# Mutating a nanobody against a putative amidophosphoribosyltransferase

Target, a putative amidophosphoribosyltransferase or possibly one domain of it: MDCQPHRKRQVYIWLKNNQTCLLCDEPSDNLHPLCSPCESELPWLLEYCQTCALPLPMAGLTCGHCLKQPPSFEQVIAPWTYQFPVDSLITRFKHQSQWPLGRLLAELLALALRERFDHGLPRPDLLLPVPMAVKRQRQRGYNQAAMLMNWLGRSLQIPTDEHRLLRIQDTVAQQELDARARRRNLLNAFALAPGVSVAGLHLALVDDVLTTGATAESLARLLLRAGARRVDVYCLARTPKPGAPA

Starting nanobody, numbered sequentially along the chain: QVQLVESGGGLVQAGGSLRLSCAASGRSSRFITMGWFRQAPGKERESVAAISLLAISTHYADSVKGRFTISRDNSKNTVYLQMNSLKPEDTAVYYCAAWNGRGPDSEEGADYWGQGTQVTVSS

The predicted pose of the binder on its target:
Amino acid sequence: MDCQPHRKRQVYIWLKNNQTCLLCDEPSDNLHPLCSPCESELPWLLEYCQTCALPLPMAGLTCGHCLKQPPSFEQVIAPWTYQFPVDSLITRFKHQSQWPLGRLLAELLALALRERFDHGLPRPDLLLPVPMAVKRQRQRGYNQAAMLMNWLGRSLQIPTDEHRLLRIQDTVAQQELDARARRRNLLNAFALAPGVSVAGLHLALVDDVLTTGATAESLARLLLRAGARRVDVYCLARTPKPGAPA
Amino acid sequence: QVQLVESGGGLVQAGGSLRLSCAASGRSSRFITMGWFRQAPGKERESVAAISLLAISTHYADSVKGRFTISRDNSKNTVYLQMNSLKPEDTAVYYCAAWNGRGPDSEEGADYWGQGTQVTVSS
Repeated sequence: MDCQPHRKRQVYIWLKNNQTCLLCDEPSDNLHPLCSPCESELPWLLEYCQTCALPLPMAGLTCGHCLKQPPSFEQVIAPWTYQFPVDSLITRFKHQSQWPLGRLLAELLALALRERFDHGLPRPDLLLPVPMAVKRQRQRGYNQAAMLMNWLGRSLQIPTDEHRLLRIQDTVAQQELDARARRRNLLNAFALAPGVSVAGLHLALVDDVLTTGATAESLARLLLRAGARRVDVYCLARTPKPGAPA
Repeated sequence: QVQLVESGGGLVQAGGSLRLSCAASGRSSRFITMGWFRQAPGKERESVAAISLLAISTHYADSVKGRFTISRDNSKNTVYLQMNSLKPEDTAVYYCAAWNGRGPDSEEGADYWGQGTQVTVSS
């Protein structure tokens, strides 16, 4: 796997190899290691909220929450609903260190983003990963959002920076708080690194899964207050509304 | 309900080019896979080309490889078939096809069909 962010035009390594499908192990003659049957089985997000990408029953809608309380971020881009098999693939990537799956998912997200850029979505100036809690990053040794961001940045030729956003979290104190206090602490749990500016920039946050959007909202508010011009969110998958059928 | 509307057919001389378009409309009008079939007089309808949502997977009939190119514009819910180096044997009614929430399966056929557009290639 070639993850060198300074190598120009090196994304074609997938295109040159005859590949085994990473999902089913059968041969793939596609440009990526993903055969056509497995591609069609992915839970592609086709009908969704135009703002937060919440799965909806019809295209072209904005969900009730975004209508009543527009979020601070402008738009979420996600190719998939968070459900089988994508939920399992994300688990294998982030918990079992299966980097080729993570790279495949990131390359597919890059294809979806490139199509959107070609049709009017503004390109960001900089990608930032959603920061991981310090304790969890020490346990894993890496931040999966930063890995996704780096693969995306290389594929889309967009600058990346994994050091501008910090998560400030006292994990012991937060675990002892009730649910309302935990939600309030999440909203205040992020800061810019010392001496860092985002003024005037169009930023895109990168994460693996968007659930309620609370983390993305907290980060978008922080960045906009610091002078960012626009904040978008890119993720692999968007969870459906609680209680909705899978 | 979904409607598929083809355009771009017509009469063309051998060696010429045509571009077919198929616009999808209606609720849930974005499909994972869209494609083209054709039916010549006295023959069974045959697959010509298919393309997946992000163009990861494309398929072409052997008889059109290198001459036809399928593409799609998801912002317009439209699929295109660029037909170059046309031959008289390409004369047929061309049908747009779409699969609802599943990949292509030549044995099951498409879930939705257009009305068809005539392509006639003269010598």

All structures and changes in binding described here were predicted, not measured.

## I32→W

The binder's I32, in CDR1, packed against the target's W44. For I32→W, predicted binding was far lower than for the starting design. No reliable pose emerged, so the cause is uncertain, but an indole may have been too bulky for the space beside W44. The starting design was kept.

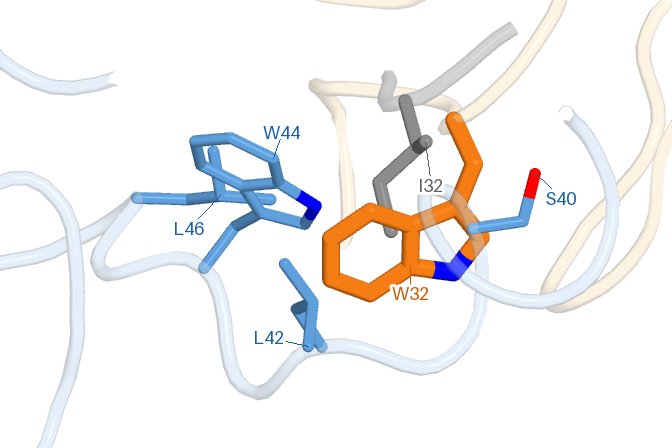
I32→W near target S40, L42, W44 and L46, with the old side chain gray, the new one orange and the target's residues blue. The close-ups each come from a single predicted structure, whose polar contacts are dashed; only those that persist from model to model count as bonds in the text.

## R30→G + I32→N + G109→T

In CDR1, R30 lay against target L46 and I32 against W44, while G109 in CDR3 had no lasting contact. This variant's predicted affinity decreased relative to the starting design, which stayed in place. The pose shifted: G30 only brushed target L46 and E47, N32 hydrogen-bonded to the backbone of S40, and T109 made no steady contact. The new bond probably did not repay the lost nonpolar packing, although no single mutation can be blamed.

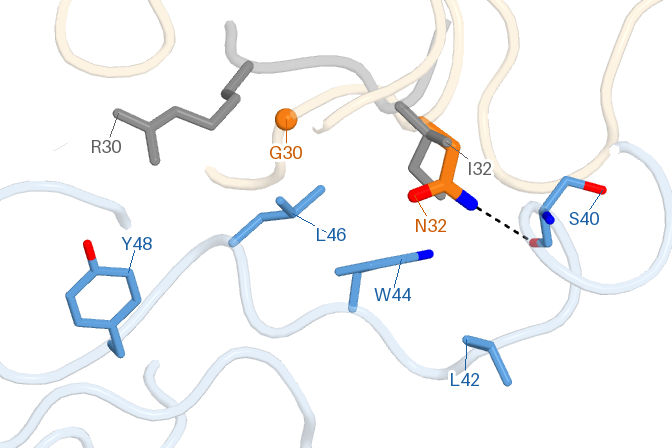
I32→N and R30→G beside target S40, W44, L46 and Y48.

## S28→T + I32→L + G103→L

The binder's S28 grazed target E47, I32 rested on W44, and G103 in CDR3 just reached S40. The combination was predicted to be strongly detrimental to binding and was dropped. It gave no dependable pose. A differently branched residue at 32 or a bulky replacement for the flexible glycine could each have interfered, but these effects were not separated.

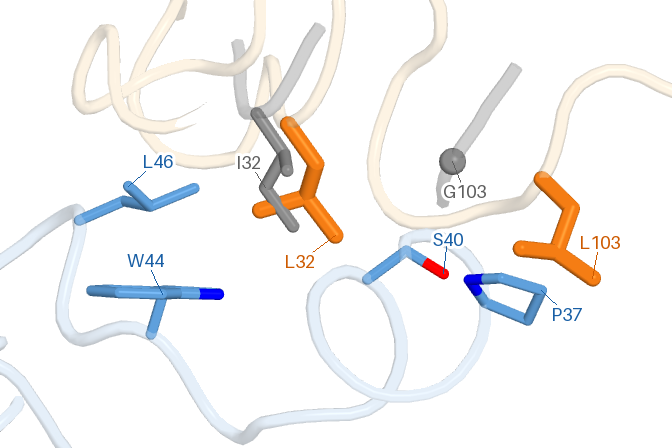
G103→L and I32→L laid onto the earlier design's pose, near target P37, S40, W44 and L46.

## S28→T + I32→P + P104→L

Again S28 was barely in reach of target E47 and I32 sat on W44, while P104 in CDR3 had no stable contact. When these mutations were modeled, the complex was stabilized, and this became the best design so far.

T28 now packed on target E47, P32 on L46, and L104 on the helical residues S36 and S40. The rest of CDR1 also engaged: R27 formed a main-chain hydrogen bond with target A59, and S29 and R30 gained backbone hydrogen bonds to E47. A better-seated CDR1 is a plausible explanation, with the credit shared among the mutations.

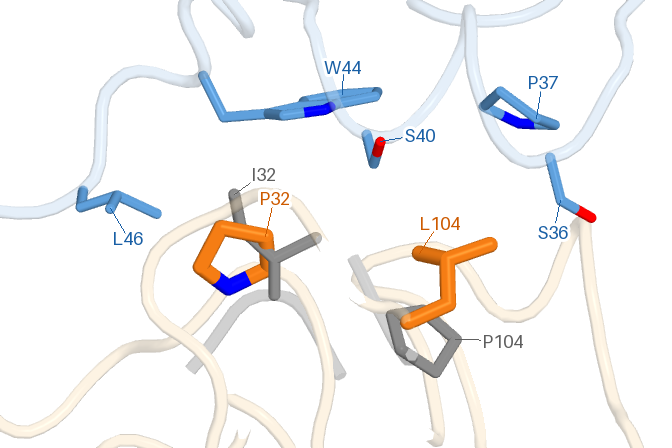
I32→P and P104→L with target S36, P37, S40, W44 and L46.

## S57→Y

In CDR2, S57 hydrogen-bonded to target N30, S36 and E39. For S57→Y, computed binding was much lower than for the best design so far, and the mutation was discarded. The binder could not be placed with confidence. Tyrosine keeps a hydroxyl but carries it at the end of a ring, probably too far out for a polar niche that fitted serine.

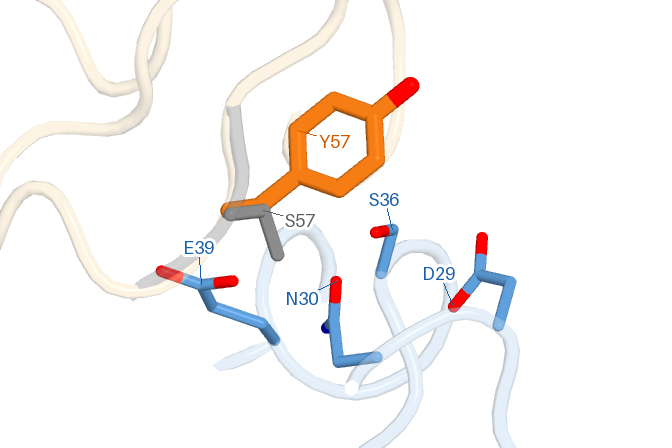
S57→Y superposed on the earlier design's pose, with target D29, N30, S36 and E39.

## L54→Y

L54, also in CDR2, packed on target W44 and A112. With L54→Y, predicted affinity increased, and the variant took over as the best design so far. Y54 kept those contacts and reached target E115 as well. The ring likely covered more of the surface between the W44 loop and the helix carrying A112, with a polar tip tolerable near glutamate. The binder's L104 lost its packing on S36 and S40, so those contacts seemed dispensable.

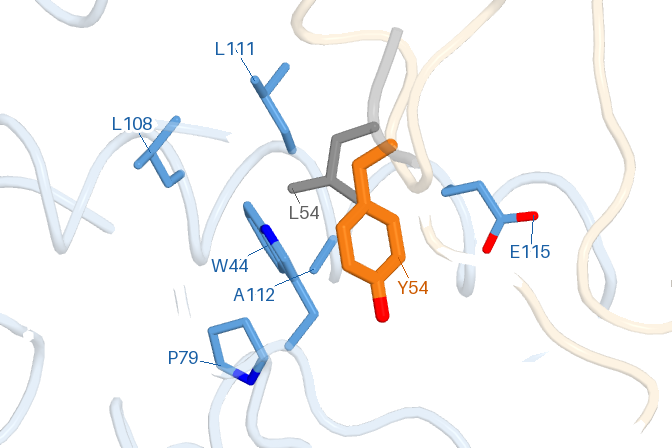
L54→Y among target W44, L108, L111, A112 and E115.

## R27→K + S29→E + S52→E

R27 packed on target M58 and bonded through its main chain to A59. S29 made a backbone hydrogen bond to E47, and S52 in CDR2 hydrogen-bonded to E39. Together these mutations were highly detrimental to predicted binding and were not kept. No credible pose was found. Both new glutamates replaced serines that bonded to target glutamates, which suggests charge repulsion, though a contribution from K27 cannot be excluded.

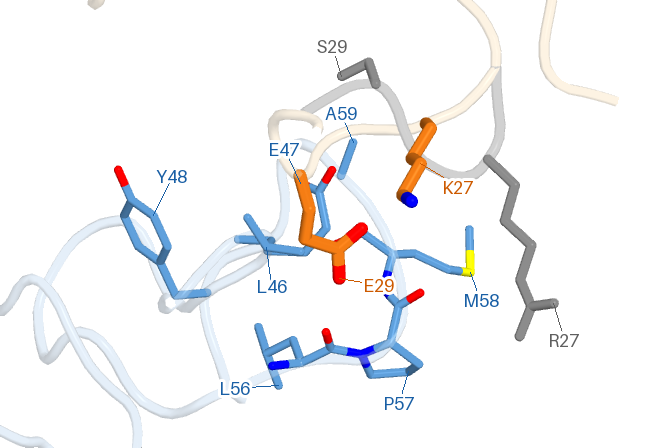
S29→E and R27→K overlaid on the earlier design's pose, near target L46, E47, Y48, M58 and A59.

## L53→I

The binder's L53 lay against target W44 in the middle of CDR2. When L53→I was modeled, the complex was essentially unaffected, and leucine was retained. I53 packed on W44 as well. This edge of the patch appeared to accept either shape of a similarly sized aliphatic side chain.

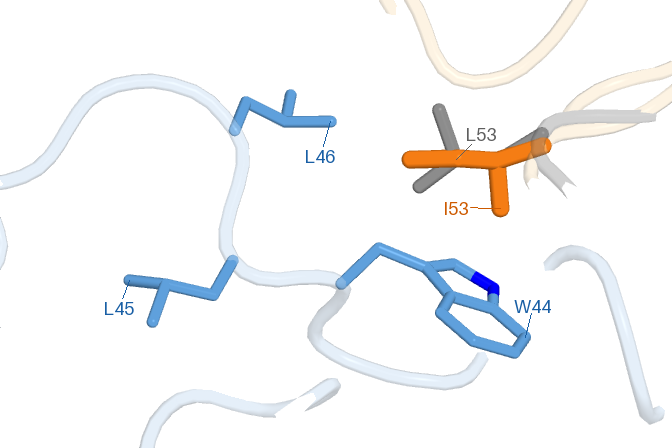
L53→I next to target W44, L45 and L46.

## Y54→R

Y54 spanned target W44, A112 and E115. For Y54→R, predicted binding was far lower, so tyrosine stayed. Arginine might in principle pair with E115, but no trustworthy pose formed. The site is largely nonpolar, and putting a charge against W44 and A112 probably cost more than a salt bridge could return.

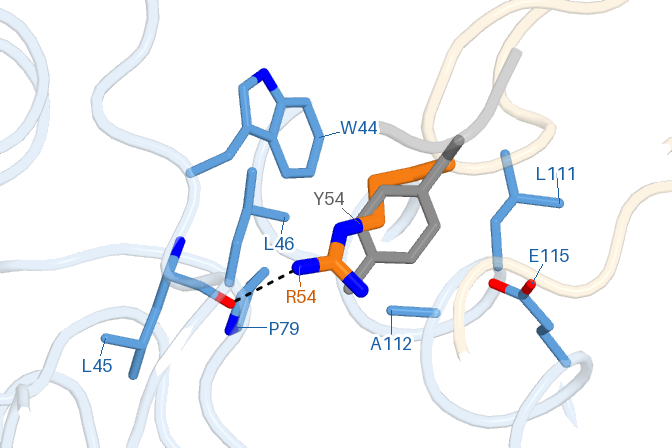
Y54→R with target W44, L46, L111, A112 and E115.

## P32→I

P32 rested on target L46, and this mutation restored the starting residue. The variant's predicted affinity roughly matched the best design so far, which kept its proline. I32 contacted target S40, W44 and L46, while R102 in CDR3 lost a salt bridge to E41. Proline was thus not essential in this background, which cautions against crediting it alone for the earlier gain.

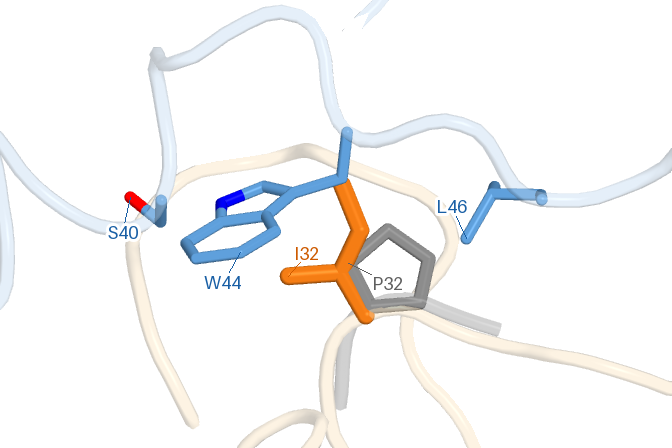
P32→I beside target S40, W44 and L46.

## G26→D + F31→D + Y54→N

In CDR1, G26 and F31 only skimmed target A59 and L46, respectively, whereas Y54 packed on W44, A112 and E115. This set was predicted to be severely detrimental to binding and was rejected. There was no reliable pose to inspect. Removing two aromatic rings and adding negative charge near an acidic surface could both have hurt.

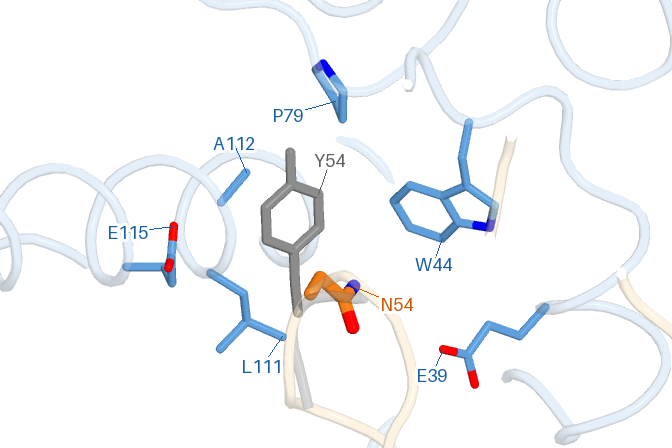
Y54→N placed on the earlier design's pose, with target E39, W44, L111, A112 and E115.

## Y54→H

Here the tyrosine lying across target W44, A112 and E115 was exchanged for a smaller ring. When Y54→H was modeled, the complex was greatly destabilized, and Y54 remained.

H54 still packed on W44 and A112 and even hydrogen-bonded to E115, although the binder's R30 lost a hydrogen bond to target Y48. These contacts do not account for so large a drop. Imidazole may be too polar for a site that accepted leucine and tyrosine.

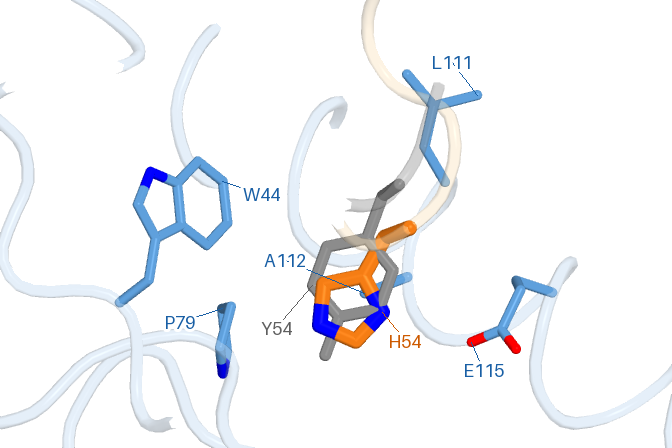
Y54→H among target W44, P79, L111, A112 and E115.

## T58→I

T58 in CDR2 made no persistent contact with the target. For T58→I, predicted binding was higher, and the variant became the best design so far. I58 made no steady contact either, so the interface does not explain the gain. An indirect effect on the neighboring CDR2 residues is possible but unproven.

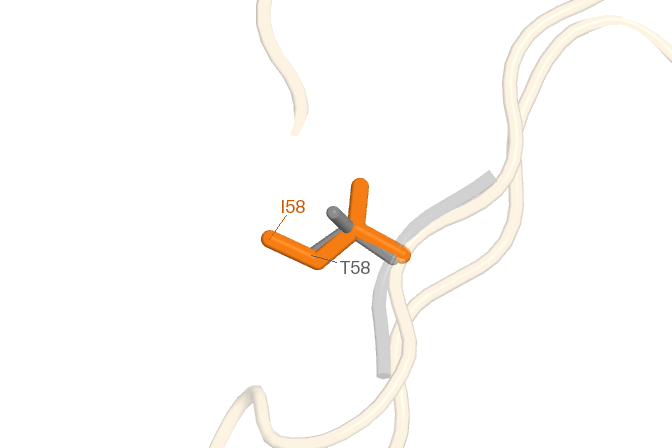
T58→I, with no target residue close enough to be drawn.

## S29→P + R30→V + S57→R

S29 and R30 made backbone hydrogen bonds to target E47, and R30 also packed on L46 and bonded to Y48. S57 bonded to target N30, S36 and E39. This variant's predicted affinity decreased relative to the best design so far, and it was set aside.

P29 packed on E47, V30 hardly reached L46, and R57 lay on S36 and formed a salt bridge with E39. The binder's L53 and Y54 picked up target L46 and L111, respectively. However, R27 lost its bond to A59, T28 its packing on E47, and S52 its bond to E39. The lost hydrogen bonds probably outweighed the new contacts, though the mutations cannot be judged individually.

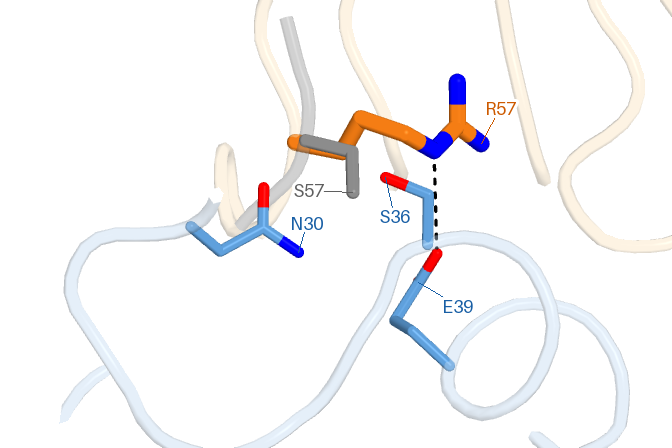
S57→R facing target N30, S36 and E39.

## R30→N

This mutation changed only R30, which engaged target L46, E47 and Y48. It was detrimental to predicted binding, and arginine was kept. The binder's N30 merely grazed L46. S29 gained packing and a hydrogen bond with target E47, and Y54 reached L111, but R27 came away from M58 and A59 and T28 stopped packing on E47.

Arginine's long side chain seemed to hold CDR1 against this target loop. That would also fit the designs carrying glycine or valine here.

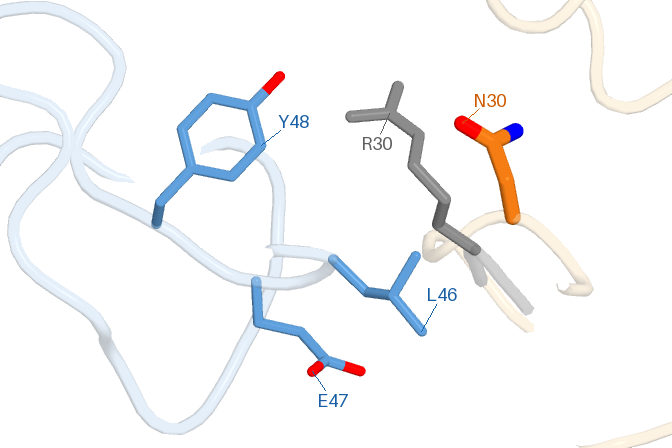
R30→N alongside target L46, E47 and Y48.

## Y54→L

This reversion replaced the tyrosine that touched target W44, A112 and E115. When Y54→L was modeled, the complex was destabilized, so Y54 was retained. L54 covered W44 and A112 but fell short of E115. Framework residues D73 and S75 gained a hydrogen bond and packing, respectively, with target H119, apparently without compensating. As in the forward mutation, tyrosine's greater reach seemed to matter.

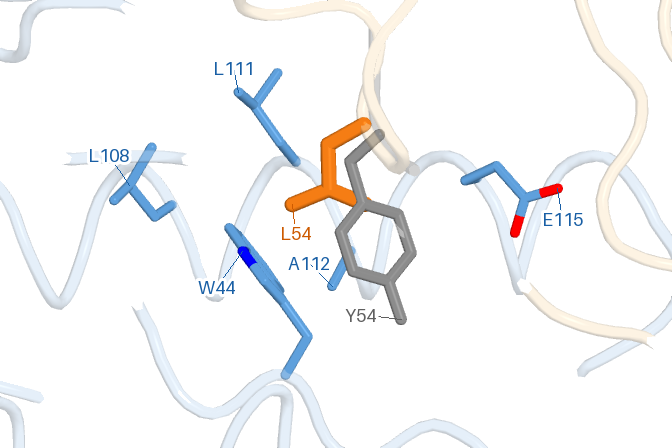
Y54→L with target W44, L108, L111, A112 and E115.

## G109→A

G109 in CDR3 had no regular contact with the target. For G109→A, predicted binding was about steady, and glycine stayed. A109 likewise made no lasting contact. The binder's R102 again lost its salt bridge to target E41 without an evident penalty, suggesting that this pair contributed little.

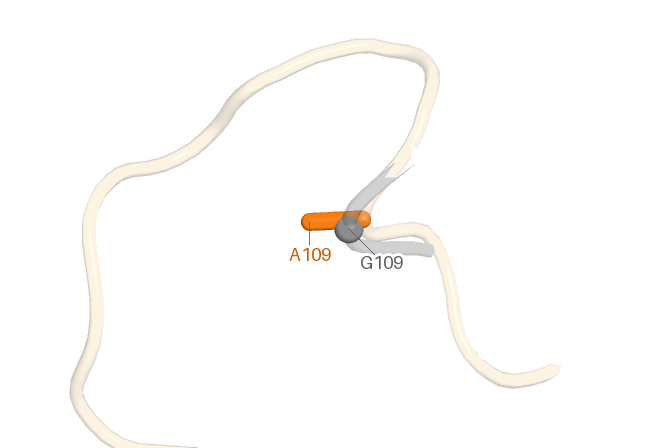
G109→A, with no target residue near enough to show.

## What the predictions favor for this target

The best design overall carried S28→T + I32→P + L54→Y + T58→I + P104→L. It was predicted to bind far better than the starting nanobody, with a confidently modeled interface.

Final sequence: QVQLVESGGGLVQAGGSLRLSCAASGRTSRFPTMGWFRQAPGKERESVAAISLYAISIHYADSVKGRFTISRDNSKNTVYLQMNSLKPEDTAVYYCAAWNGRGLDSEEGADYWGQGTQVTVSS

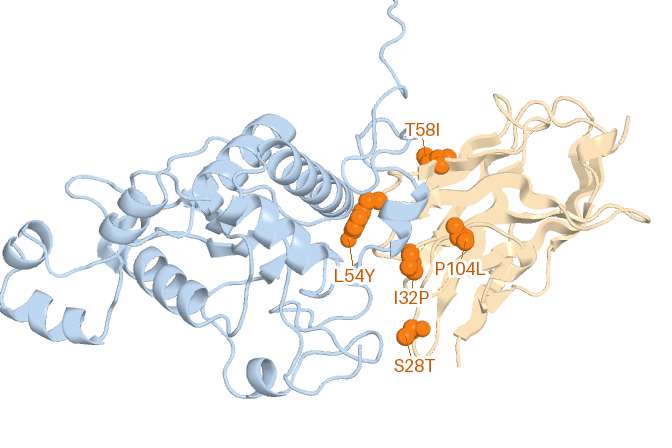
The whole final complex, with the target pale blue, the binder pale orange and the side chains that differ from the start as orange spheres.

The predictions favored CDR2 covering the nonpolar patch formed by target W44, L108, L111 and A112, using binder positions 53, 54 and 56. Leucine or isoleucine served at 53, and isoleucine, never varied, at 56. Position 54 did best with a large, uncharged ring: tyrosine beat leucine, while histidine and arginine fared far worse. Beside this patch, small hydroxyl side chains at 52 and 57 bonded to target E39, with S57 also reaching N30 and S36.

CDR1 was favored lying along target L46, E47 and Y48 and extending to M58 and A59, held by backbone hydrogen bonds and a long arginine at 30. Proline or isoleucine suited position 32. Framework D73 and N74 met target H119 and E115 but were not tested, CDR3's contacts appeared secondary, and I58 helped for reasons the contacts left open.

The predictions argued against bulky aromatics at 32 or 57, a shorter side chain at 30, and charged or small polar residues at 54. Added acidic residues near target E39 and E47 also looked unfavorable, although they were tried only in combination. A new hydrogen bond or salt bridge did not rescue the modeled binding when the existing packing or CDR1 anchoring was disturbed.